# A nanobody against a Maricaulis HEAT repeat protein

A lone tryptophan sat among the helices of the binding site on the target, a HEAT repeat domain-containing protein from Maricaulis. The rest of the site mixed hydrophobic, polar and charged side chains.

Target sequence: MTTKLEPLDIVSLAMECESLDDLTPVLEQAAASQDPWVINAGILAIGHAARRFKSFPLAMKQSLWSRVHDFPDHASNLRGTCLTAQDDIDHFKAKGI

Starting nanobody (VHH): EVQLAESGGGLVEPGGSLRLSCAASGRFISIRESGWGRQAPGKQRELVATITDSGSSDYVDSVKGRFTISRDNAKNTVYLQMNSLKPEDTAVYYCNAFYRGYGRGADDSWGQGTQVTVSS

This is the structural model for those sequences.
């Protein structure tokens, strides 16, 4: 039964999936979530994709990054997590696809 | 922190071209990524093109082949060349920058927008 995504499920998939295609549906759910911890895990998953595949789903990254404005800084560390993931993108010279 | 000023919008016929400019100023350590988003009436704002500090550019499918993002580091300016414009491209276009500020913070900033209208 498909249920609510947990942050650990998202991170685990990003670390273990065989392709970006496996990750994209989970990122769509993360970007649409009202739980900042789920959004945070989606952002981390973009960084993992950059490390593993030298690529990432561009539309999902843009959706996830946009969510930082929905939450105040004291309620989440989304902006810091975006910076970490951006560091991975830059370091591995990953391309949005 | 970072101030973004867009220019270059206007009214153009379908098939026409426009070039948007975005000048960045203010206090920051580095701009990690710049981009252009657009917001059509009654819709949410969406990013359509991005460019990293290493110069790599990415686009959403609806604008690939028609829009080109570029930057001039000497001027802290980012451009969006829009060719083969369609009525569906009508929107307010916003410049975006994701940057590292001083201290521990990171943030992104949006400009005030420039109107692009594609109509016969």
């Amino acid at each position: 039964m498909t249920t609510k995504l947990e942050p650990l499920d998202i991170v685990s998939l990003a670390m273990e999936c065989e392709s970006l295609d496996d990750l994209t549906p989970v990122l769509e759910q993360a970007a649409a979530s009202q739980d900042p911890w789920v959004i945070n895990a989606g952002i981390l998953a973009i960084g993992h994709a950059a490390r593993r595949f030298k690529s990432f789903p561009l539309a999902m990254k843009q959706s996830l990054w946009s969510r930082v404005h929905d939450f105040p800084d004291h309620a989440s560390n989304l902006r810091g997590t975006c910076l970490t993931a951006q560091d991975d993108i830059d370091h591995f010279k990953a391309k949005g696809i | 922190e970072v101030q973004l000023a867009e220019s270059g919008g206007g009214l153009v016929e379908p098939g026409g071209s426009l070039r948007l400019s975005c000048a960045a100023s203010g206090r920051f350590i580095s701009i990690r990524e710049s981009g252009w988003g657009r917001q059509a009436p009654g819709k949410q704002r969406e990013l359509v093109a991005t460019i990293t500090d290493s110069g790599s550019s990415d686009y959403v499918d609806s604008v690939k082949g028609r829009f080109t993002i570029s930057r001039d580091n000497a001027k802290n300016t980012v451009y969006l060349q829009m060719n083969s414009l369609k009525p569906e491209d009508t929107a307010v276009y916003y410049c975006n920058a994701f940057y590292r500020g001083y201290g521990r913070g990171a943030d992104d900033s949006w400009g005030q927008g420039t109107q692009v209208t594609v109509s016969s």

All structures and outcomes here came from computation, not from measurement. Residues are numbered sequentially along each chain, without an antibody numbering scheme. Each trial mutated the best design so far, called the parent sequence, and was compared with it.

## Trial 1: position 107

For D to E at position 107, in CDR3, the model expected binding to fall. The aspartate had formed a salt bridge with the target's R79, and the variant could not be placed reliably. Glutamate keeps the charge but adds a methylene, so reach may have mattered. The starting design remained the parent sequence.

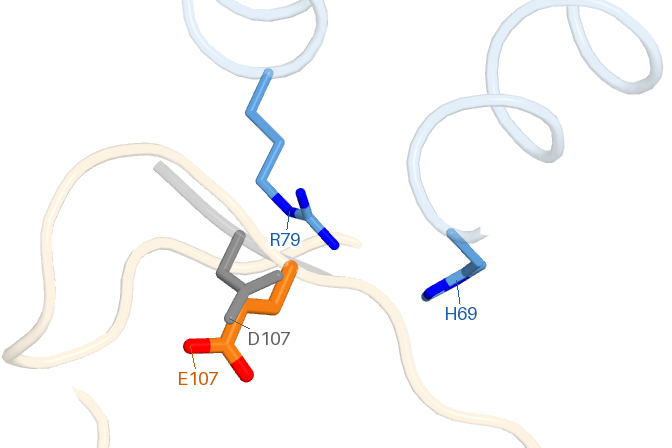
D to E at position 107 beside target H69 and R79, with the old side chain gray, the new one orange and target residues blue. In every panel, a dashed line is a polar contact in that particular model; only those that persist from model to model count as bonds in the text.

## Trial 2: position 98

Our model estimated that F to I at position 98 diminished binding. This CDR3 phenylalanine had rested against C82, L83 and Q86 on a target helix. Isoleucine, though hydrophobic, is smaller and branched, and probably could not cover the same surface. No dependable complex emerged, and the mutation was dropped.

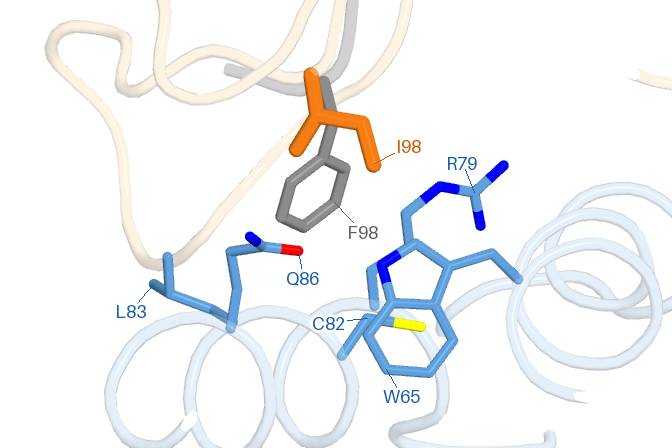
F to I at position 98, overlaid on the parent's pose near target W65, C82, L83 and Q86.

## Trial 3: position 32

With R to Y at position 32, in CDR1, the interface was predicted to bind worse. The arginine had lain along target Q86 and formed salt bridges with D87 and D90. Tyrosine offers that acidic patch no positive charge, a likely cause, although its own contacts were uncertain. Arginine stayed.

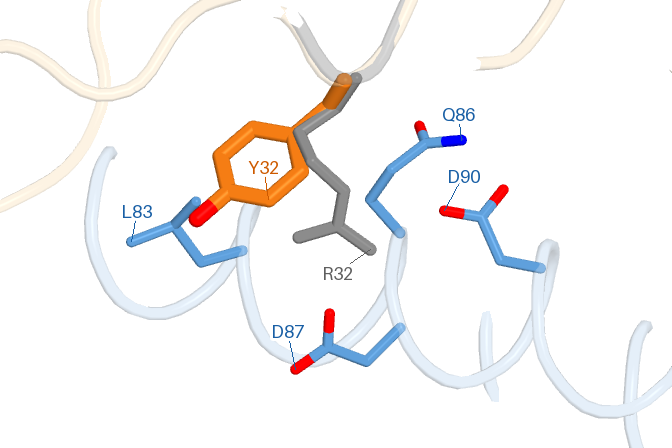
R to Y at position 32, with target L83, Q86, D87 and D90.

## Trial 4: positions 56, 58 and 59

Together, S to K at position 56, D to S at position 58 and Y to H at position 59 appeared to impair modelled binding. In CDR2, the binder's S56 and Y59 had only grazed the target. Its D58 had touched target L58, paired with K95 and hydrogen-bonded to the G96 backbone. Losing that aspartate was a plausible cause, but the mutations were not separated, and the discarded variant had no trustworthy placement.

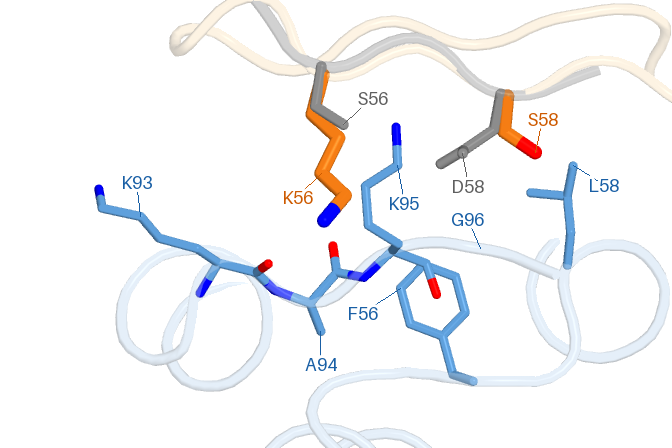
D to S at position 58 and S to K at position 56, overlaid on the parent's pose near target L58, K93, K95 and G96.

## Trial 5: positions 32 and 107

The variant with R to Y at position 32 and D to N at position 107 had lower predicted affinity than the parent sequence. It neutralized the binder's partners for target D87, D90 and R79, and its pose was unresolved. The tyrosine had already fared poorly alone, so the asparagine's share was unknown. Neither was kept.

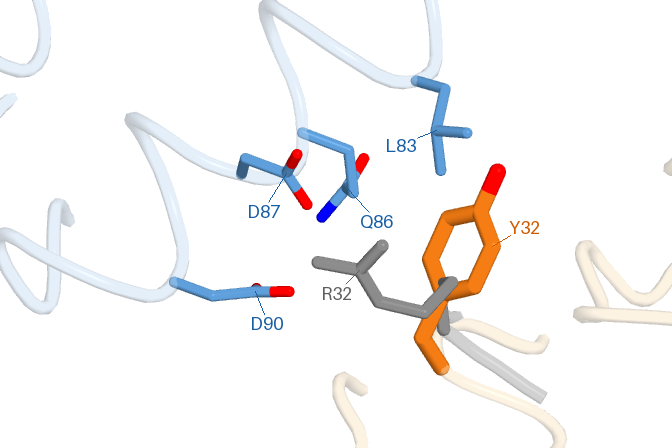
R to Y at position 32, overlaid on the parent's pose near target Q86, D87 and D90.

## Trial 6: positions 33, 57 and 98

For E to D at position 33, S to W at position 57 and F to G at position 98, the model expected weaker binding. The binder's E33, in CDR1, had formed a salt bridge with target K61, and its S57 a backbone hydrogen bond with target K95. Shortening the acid, adding a bulky indole or removing the phenyl ring could each have hurt. No reliable structure distinguished these possibilities, and all were dropped.

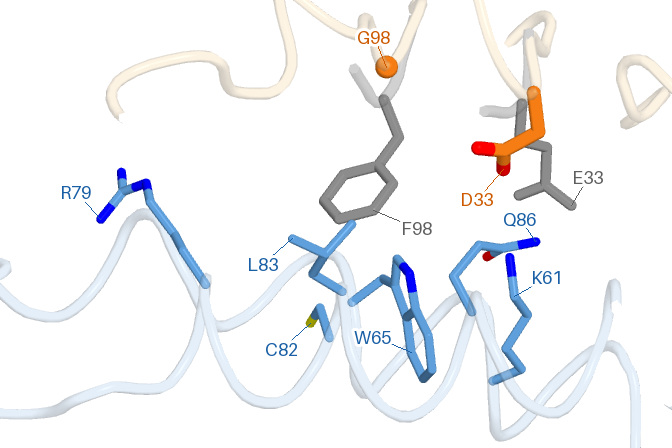
E to D at position 33 and F to G at position 98, overlaid on the parent's pose near target K61, C82, L83 and Q86.

## Trial 7: positions 59, 98 and 100

Our model estimated that Y to F at position 59, F to M at position 98 and R to Y at position 100 jointly reduced binding. The binder's F98 and R100 had both leaned on target L83, while its Y59 was peripheral. Packing around L83 may have suffered, though the variant's arrangement was unclear. The parent sequence stood.

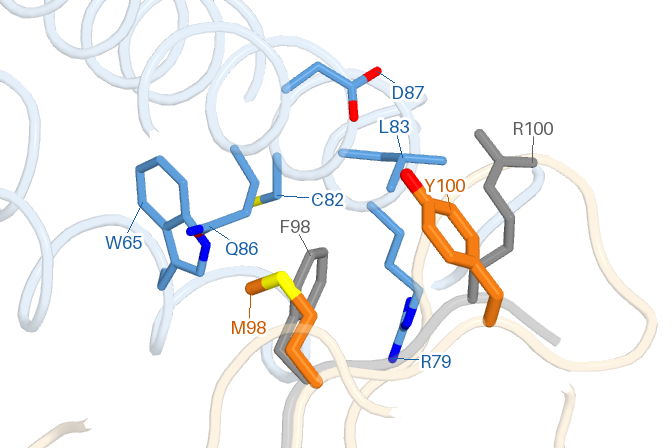
F to M at position 98 and R to Y at position 100, overlaid on the parent's pose near target C82, L83 and Q86.

## Trial 8: position 98

With F to M at position 98 alone, the interface was predicted to bind worse. The variant found no convincing pose and was set aside. Flexible methionine, like isoleucine, did not substitute for phenylalanine, suggesting that target C82, L83 and Q86 suited a flat, rigid ring.

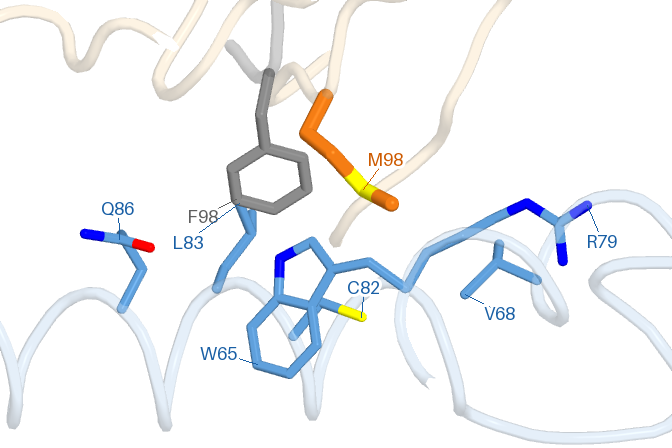
F to M at position 98, with target W65, C82, L83 and Q86.

## Trial 9: position 58

D to Y at position 58 appeared to impair computed binding. Tyrosine could not reproduce the salt bridge to target K95, and its bulk may have prevented the hydrogen bond to the G96 backbone. Its contacts could not be established, and aspartate was retained.

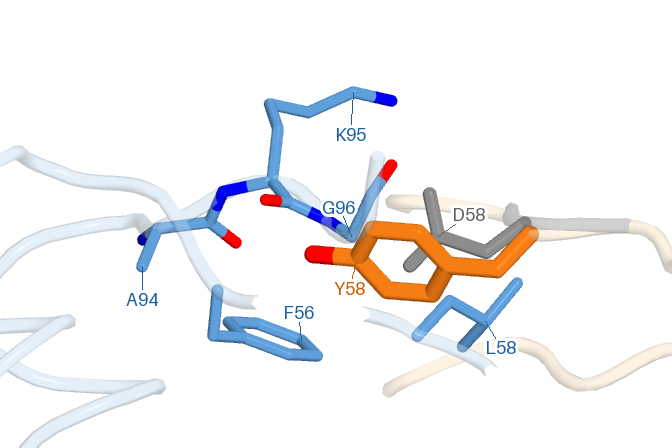
D to Y at position 58, overlaid on the parent's pose near target L58, K95 and G96.

## Trial 10: positions 32 and 107

The variant with R to P at position 32 and D to E at position 107 had lower predicted affinity than the parent sequence. Proline removed the charge facing target D87 and D90 and may have constrained CDR1, while the glutamate had already been unfavorable alone. The pair gave no reliable complex and was dropped.

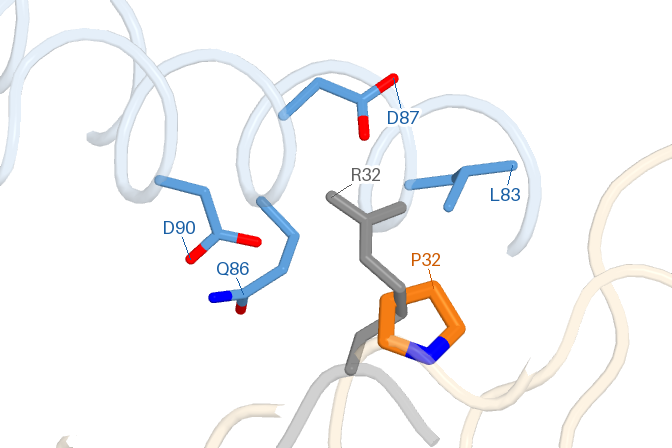
R to P at position 32, with target L83, Q86, D87 and D90.

## Trial 11: position 53

For D to F at position 53, in CDR2, the model expected binding to rise. The aspartate had sat close to another negative charge, target D90. Phenylalanine only brushed that residue, so the gain probably reflected relief of repulsion more than new packing. Target D90 also gained a hydrogen bond from the binder's T52 and lost its salt bridge with the binder's R32. This variant became the parent sequence.

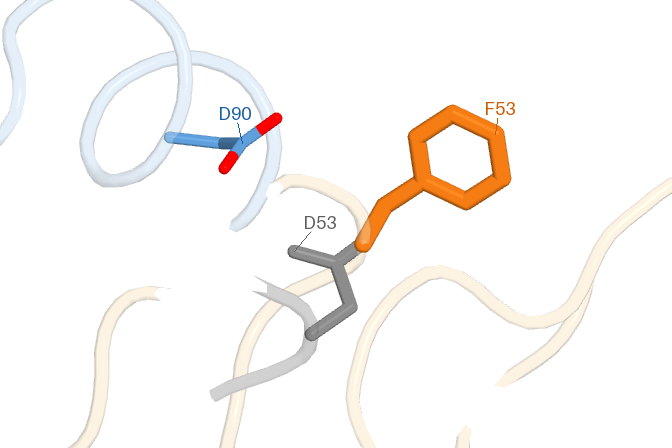
D to F at position 53, beside target D90.

## Trial 12: positions 52 and 56

Our model estimated that T to Y at position 52 and S to L at position 56 greatly boosted binding. The threonine's hydrogen bond and packing with target D90 gave way to tyrosine packing against I89. Where serine had skimmed target A94 and K95, leucine lay against K93, whose long hydrocarbon stem can suit a nonpolar neighbor.

The binder's R32 regained its salt bridge with target D90, which also acquired a backbone hydrogen bond with binder F53 and contact with binder S54. The binder's E33 lost its packing against target Q86. Broader hydrophobic contact from CDR2 may explain the gain, but neither mutation was isolated. Both were carried forward.

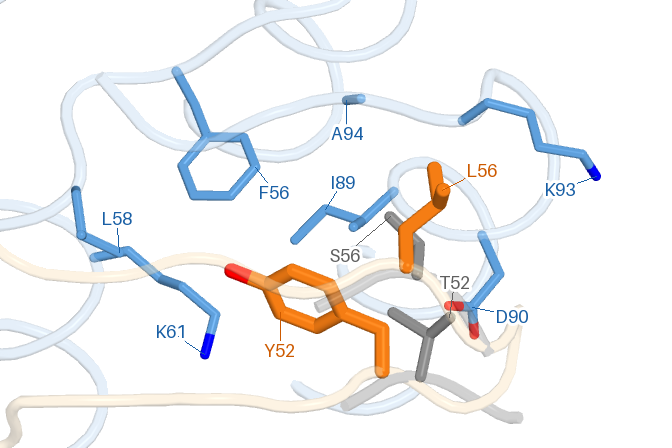
T to Y at position 52 and S to L at position 56, with target I89, D90, K93 and A94.

## Trial 13: positions 100, 102 and 108

With R to H at position 100, Y to E at position 102 and D to I at position 108, all in CDR3, the interface was predicted to bind far better. Histidine settled against target L83, which the arginine by then scarcely reached. Position 102 made no lasting contact before or after. At position 108, a hydrogen bond and packing with target H69 were exchanged for contact with W65 and V68, a hydrophobic patch well suited to isoleucine.

Elsewhere, the binder's Y52 reached target F56 and K95, and its framework L47 reached target L58, while its F53 and S54 lost backbone hydrogen bonds to target D90. Covering the tryptophan patch was a plausible reason for the gain, though the credit belonged to the set. All three entered the parent sequence.

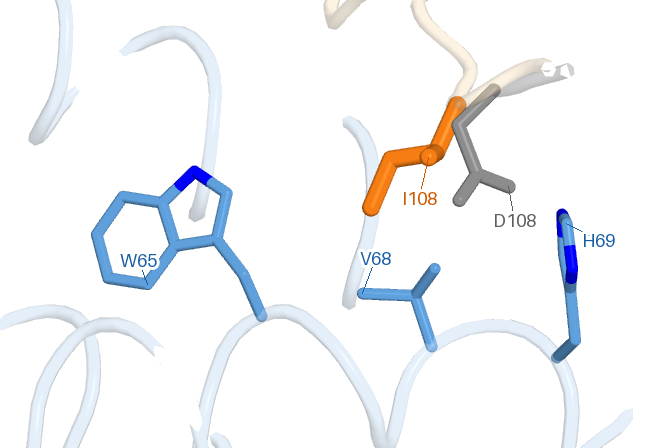
D to I at position 108, with target W65, V68 and H69.

## Trial 14: position 56

L to N at position 56 appeared to impair predicted binding severely. Leucine had lain against target K93 and K95, whereas asparagine hydrogen-bonded to the K93 backbone. The binder's Y52, F53 and S54 lost packing against target K95, D90 and K93, respectively. New hydrogen bonds to target Q62 and H69 did not compensate, suggesting that leucine's nonpolar bulk helped seat CDR2. Leucine was kept.

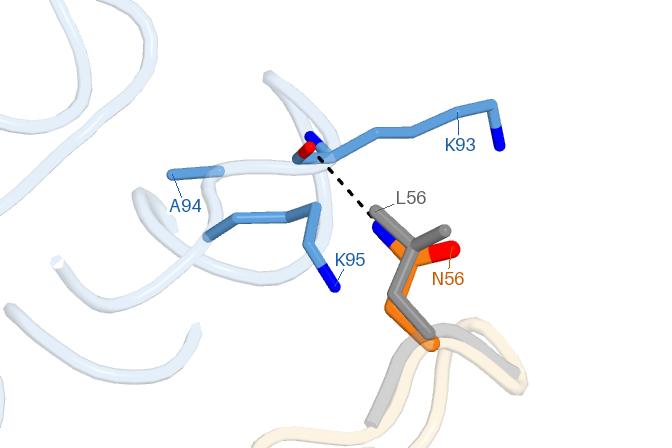
L to N at position 56, with target K93, A94 and K95.

## Trial 15: positions 56, 98 and 108

For L to D at position 56, F to L at position 98 and I to T at position 108, the model expected binding to fall sharply. The replaced side chains had covered target K93 and K95, the helix around L83, and the W65 patch. Smaller or more polar replacements probably weakened that coverage, but no credible pose showed which mattered most. None was adopted.

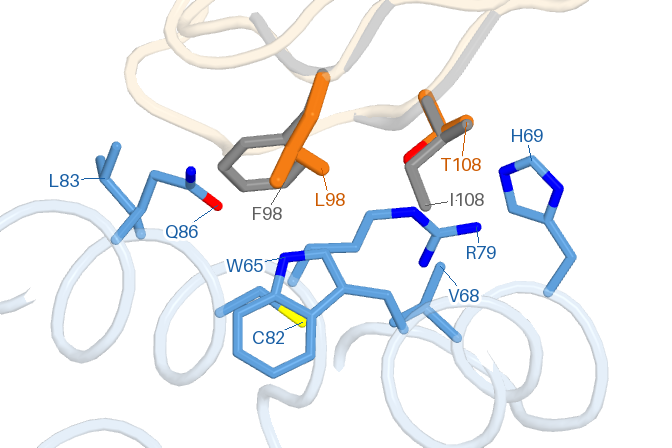
F to L at position 98 and I to T at position 108, overlaid on the parent's pose near target W65, V68, C82 and L83.

## Trial 16: positions 32, 58 and 108

The variant with R to K at position 32, D to Q at position 58 and I to M at position 108 had far lower predicted affinity than the parent sequence. Lysine may have spanned target D87 and D90 less well than arginine, glutamine lacked the charge for K95, and methionine changed the shape facing W65 and V68. With the placement uncertain, these remained possibilities. The variant was discarded.

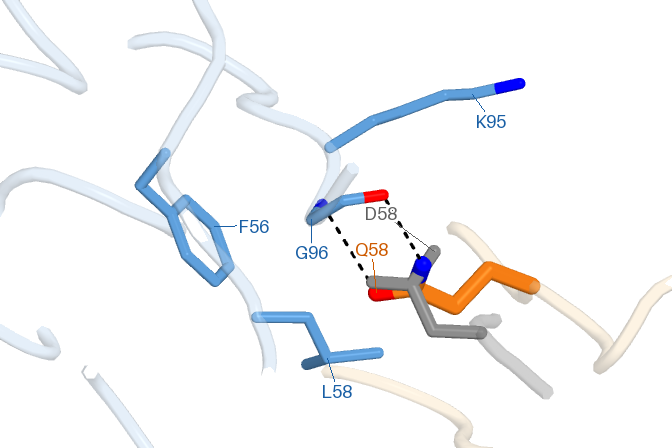
D to Q at position 58, with target F56, L58, K95 and G96.

## Trial 17: positions 52, 98 and 106

Our model estimated that Y to I at position 52, F to N at position 98 and A to D at position 106 greatly diminished binding. The mutations removed the rings facing target I89 and C82, and put a charge where the CDR3 alanine had touched target L83. Any of these could have hurt, and the complex was unresolved. The parent sequence was unchanged.

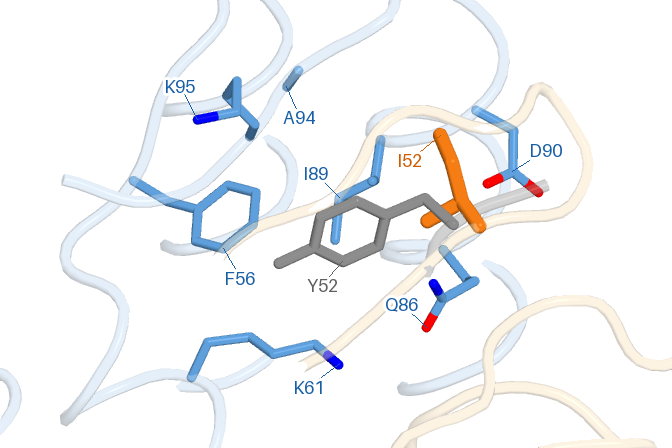
Y to I at position 52, overlaid on the parent's pose near target F56, I89 and K95.

## Trial 18: position 58

With D to K at position 58, the interface was predicted to bind far worse. Aspartate had nestled against target L58, K95 and G96, pairing with the lysine. Reversing its charge probably turned attraction into repulsion and cost the hydrogen bond to the G96 backbone, although no dependable pose confirmed this. Aspartate stayed.

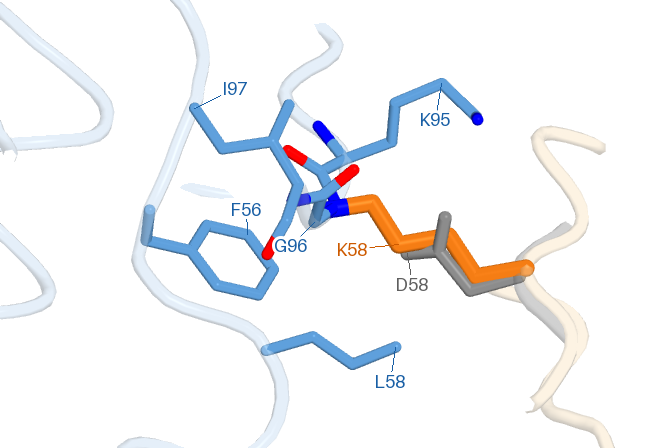
D to K at position 58, overlaid on the parent's pose near target L58, K95 and G96.

## The final design

The best design came from trial 13, with a confidently modelled interface and far better predicted binding than the start. It carried the new residues Y52, F53, L56, H100, E102 and I108.

Final sequence: EVQLAESGGGLVEPGGSLRLSCAASGRFISIRESGWGRQAPGKQRELVATIYFSGLSDYVDSVKGRFTISRDNAKNTVYLQMNSLKPEDTAVYYCNAFYHGEGRGADISWGQGTQVTVSS

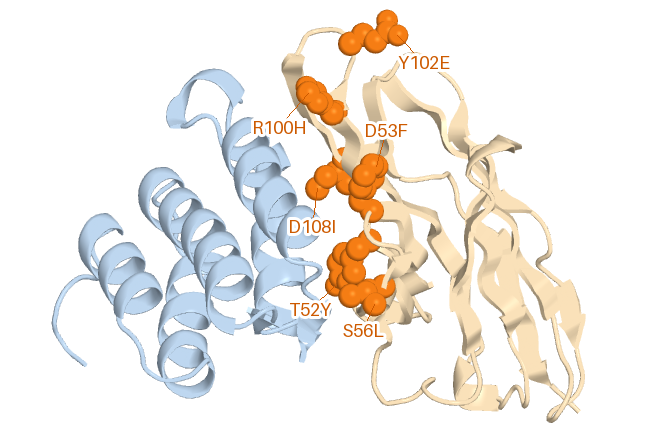
The whole final complex, with the target pale blue, the binder pale orange and side chains that differ from the start as orange spheres.

## What the target wanted from a binder

The predictions favored matched charges: arginine at binder position 32 facing target D87 and D90, aspartate at 58 facing K95, and aspartate at 107 facing R79. The binder's E33 paired with target K61 but was never tested alone.

They also favored phenylalanine at binder position 98, against target W65, C82, L83 and Q86, and leucine at 56, along target K93 and K95. The binder's Y52, H100 and I108 met hydrophobic target residues, though their support came only from combined mutations.

The predictions argued against an acid at binder position 53, beside target D90, and against trading the leucine at 56 for a small polar side chain. They also disfavored removing the charge at 32, and removing or reversing it at 58. Even mild substitutions, such as glutamate at 107 or isoleucine or methionine at 98, lowered expected binding, so shape appeared to matter alongside charge and hydrophobicity.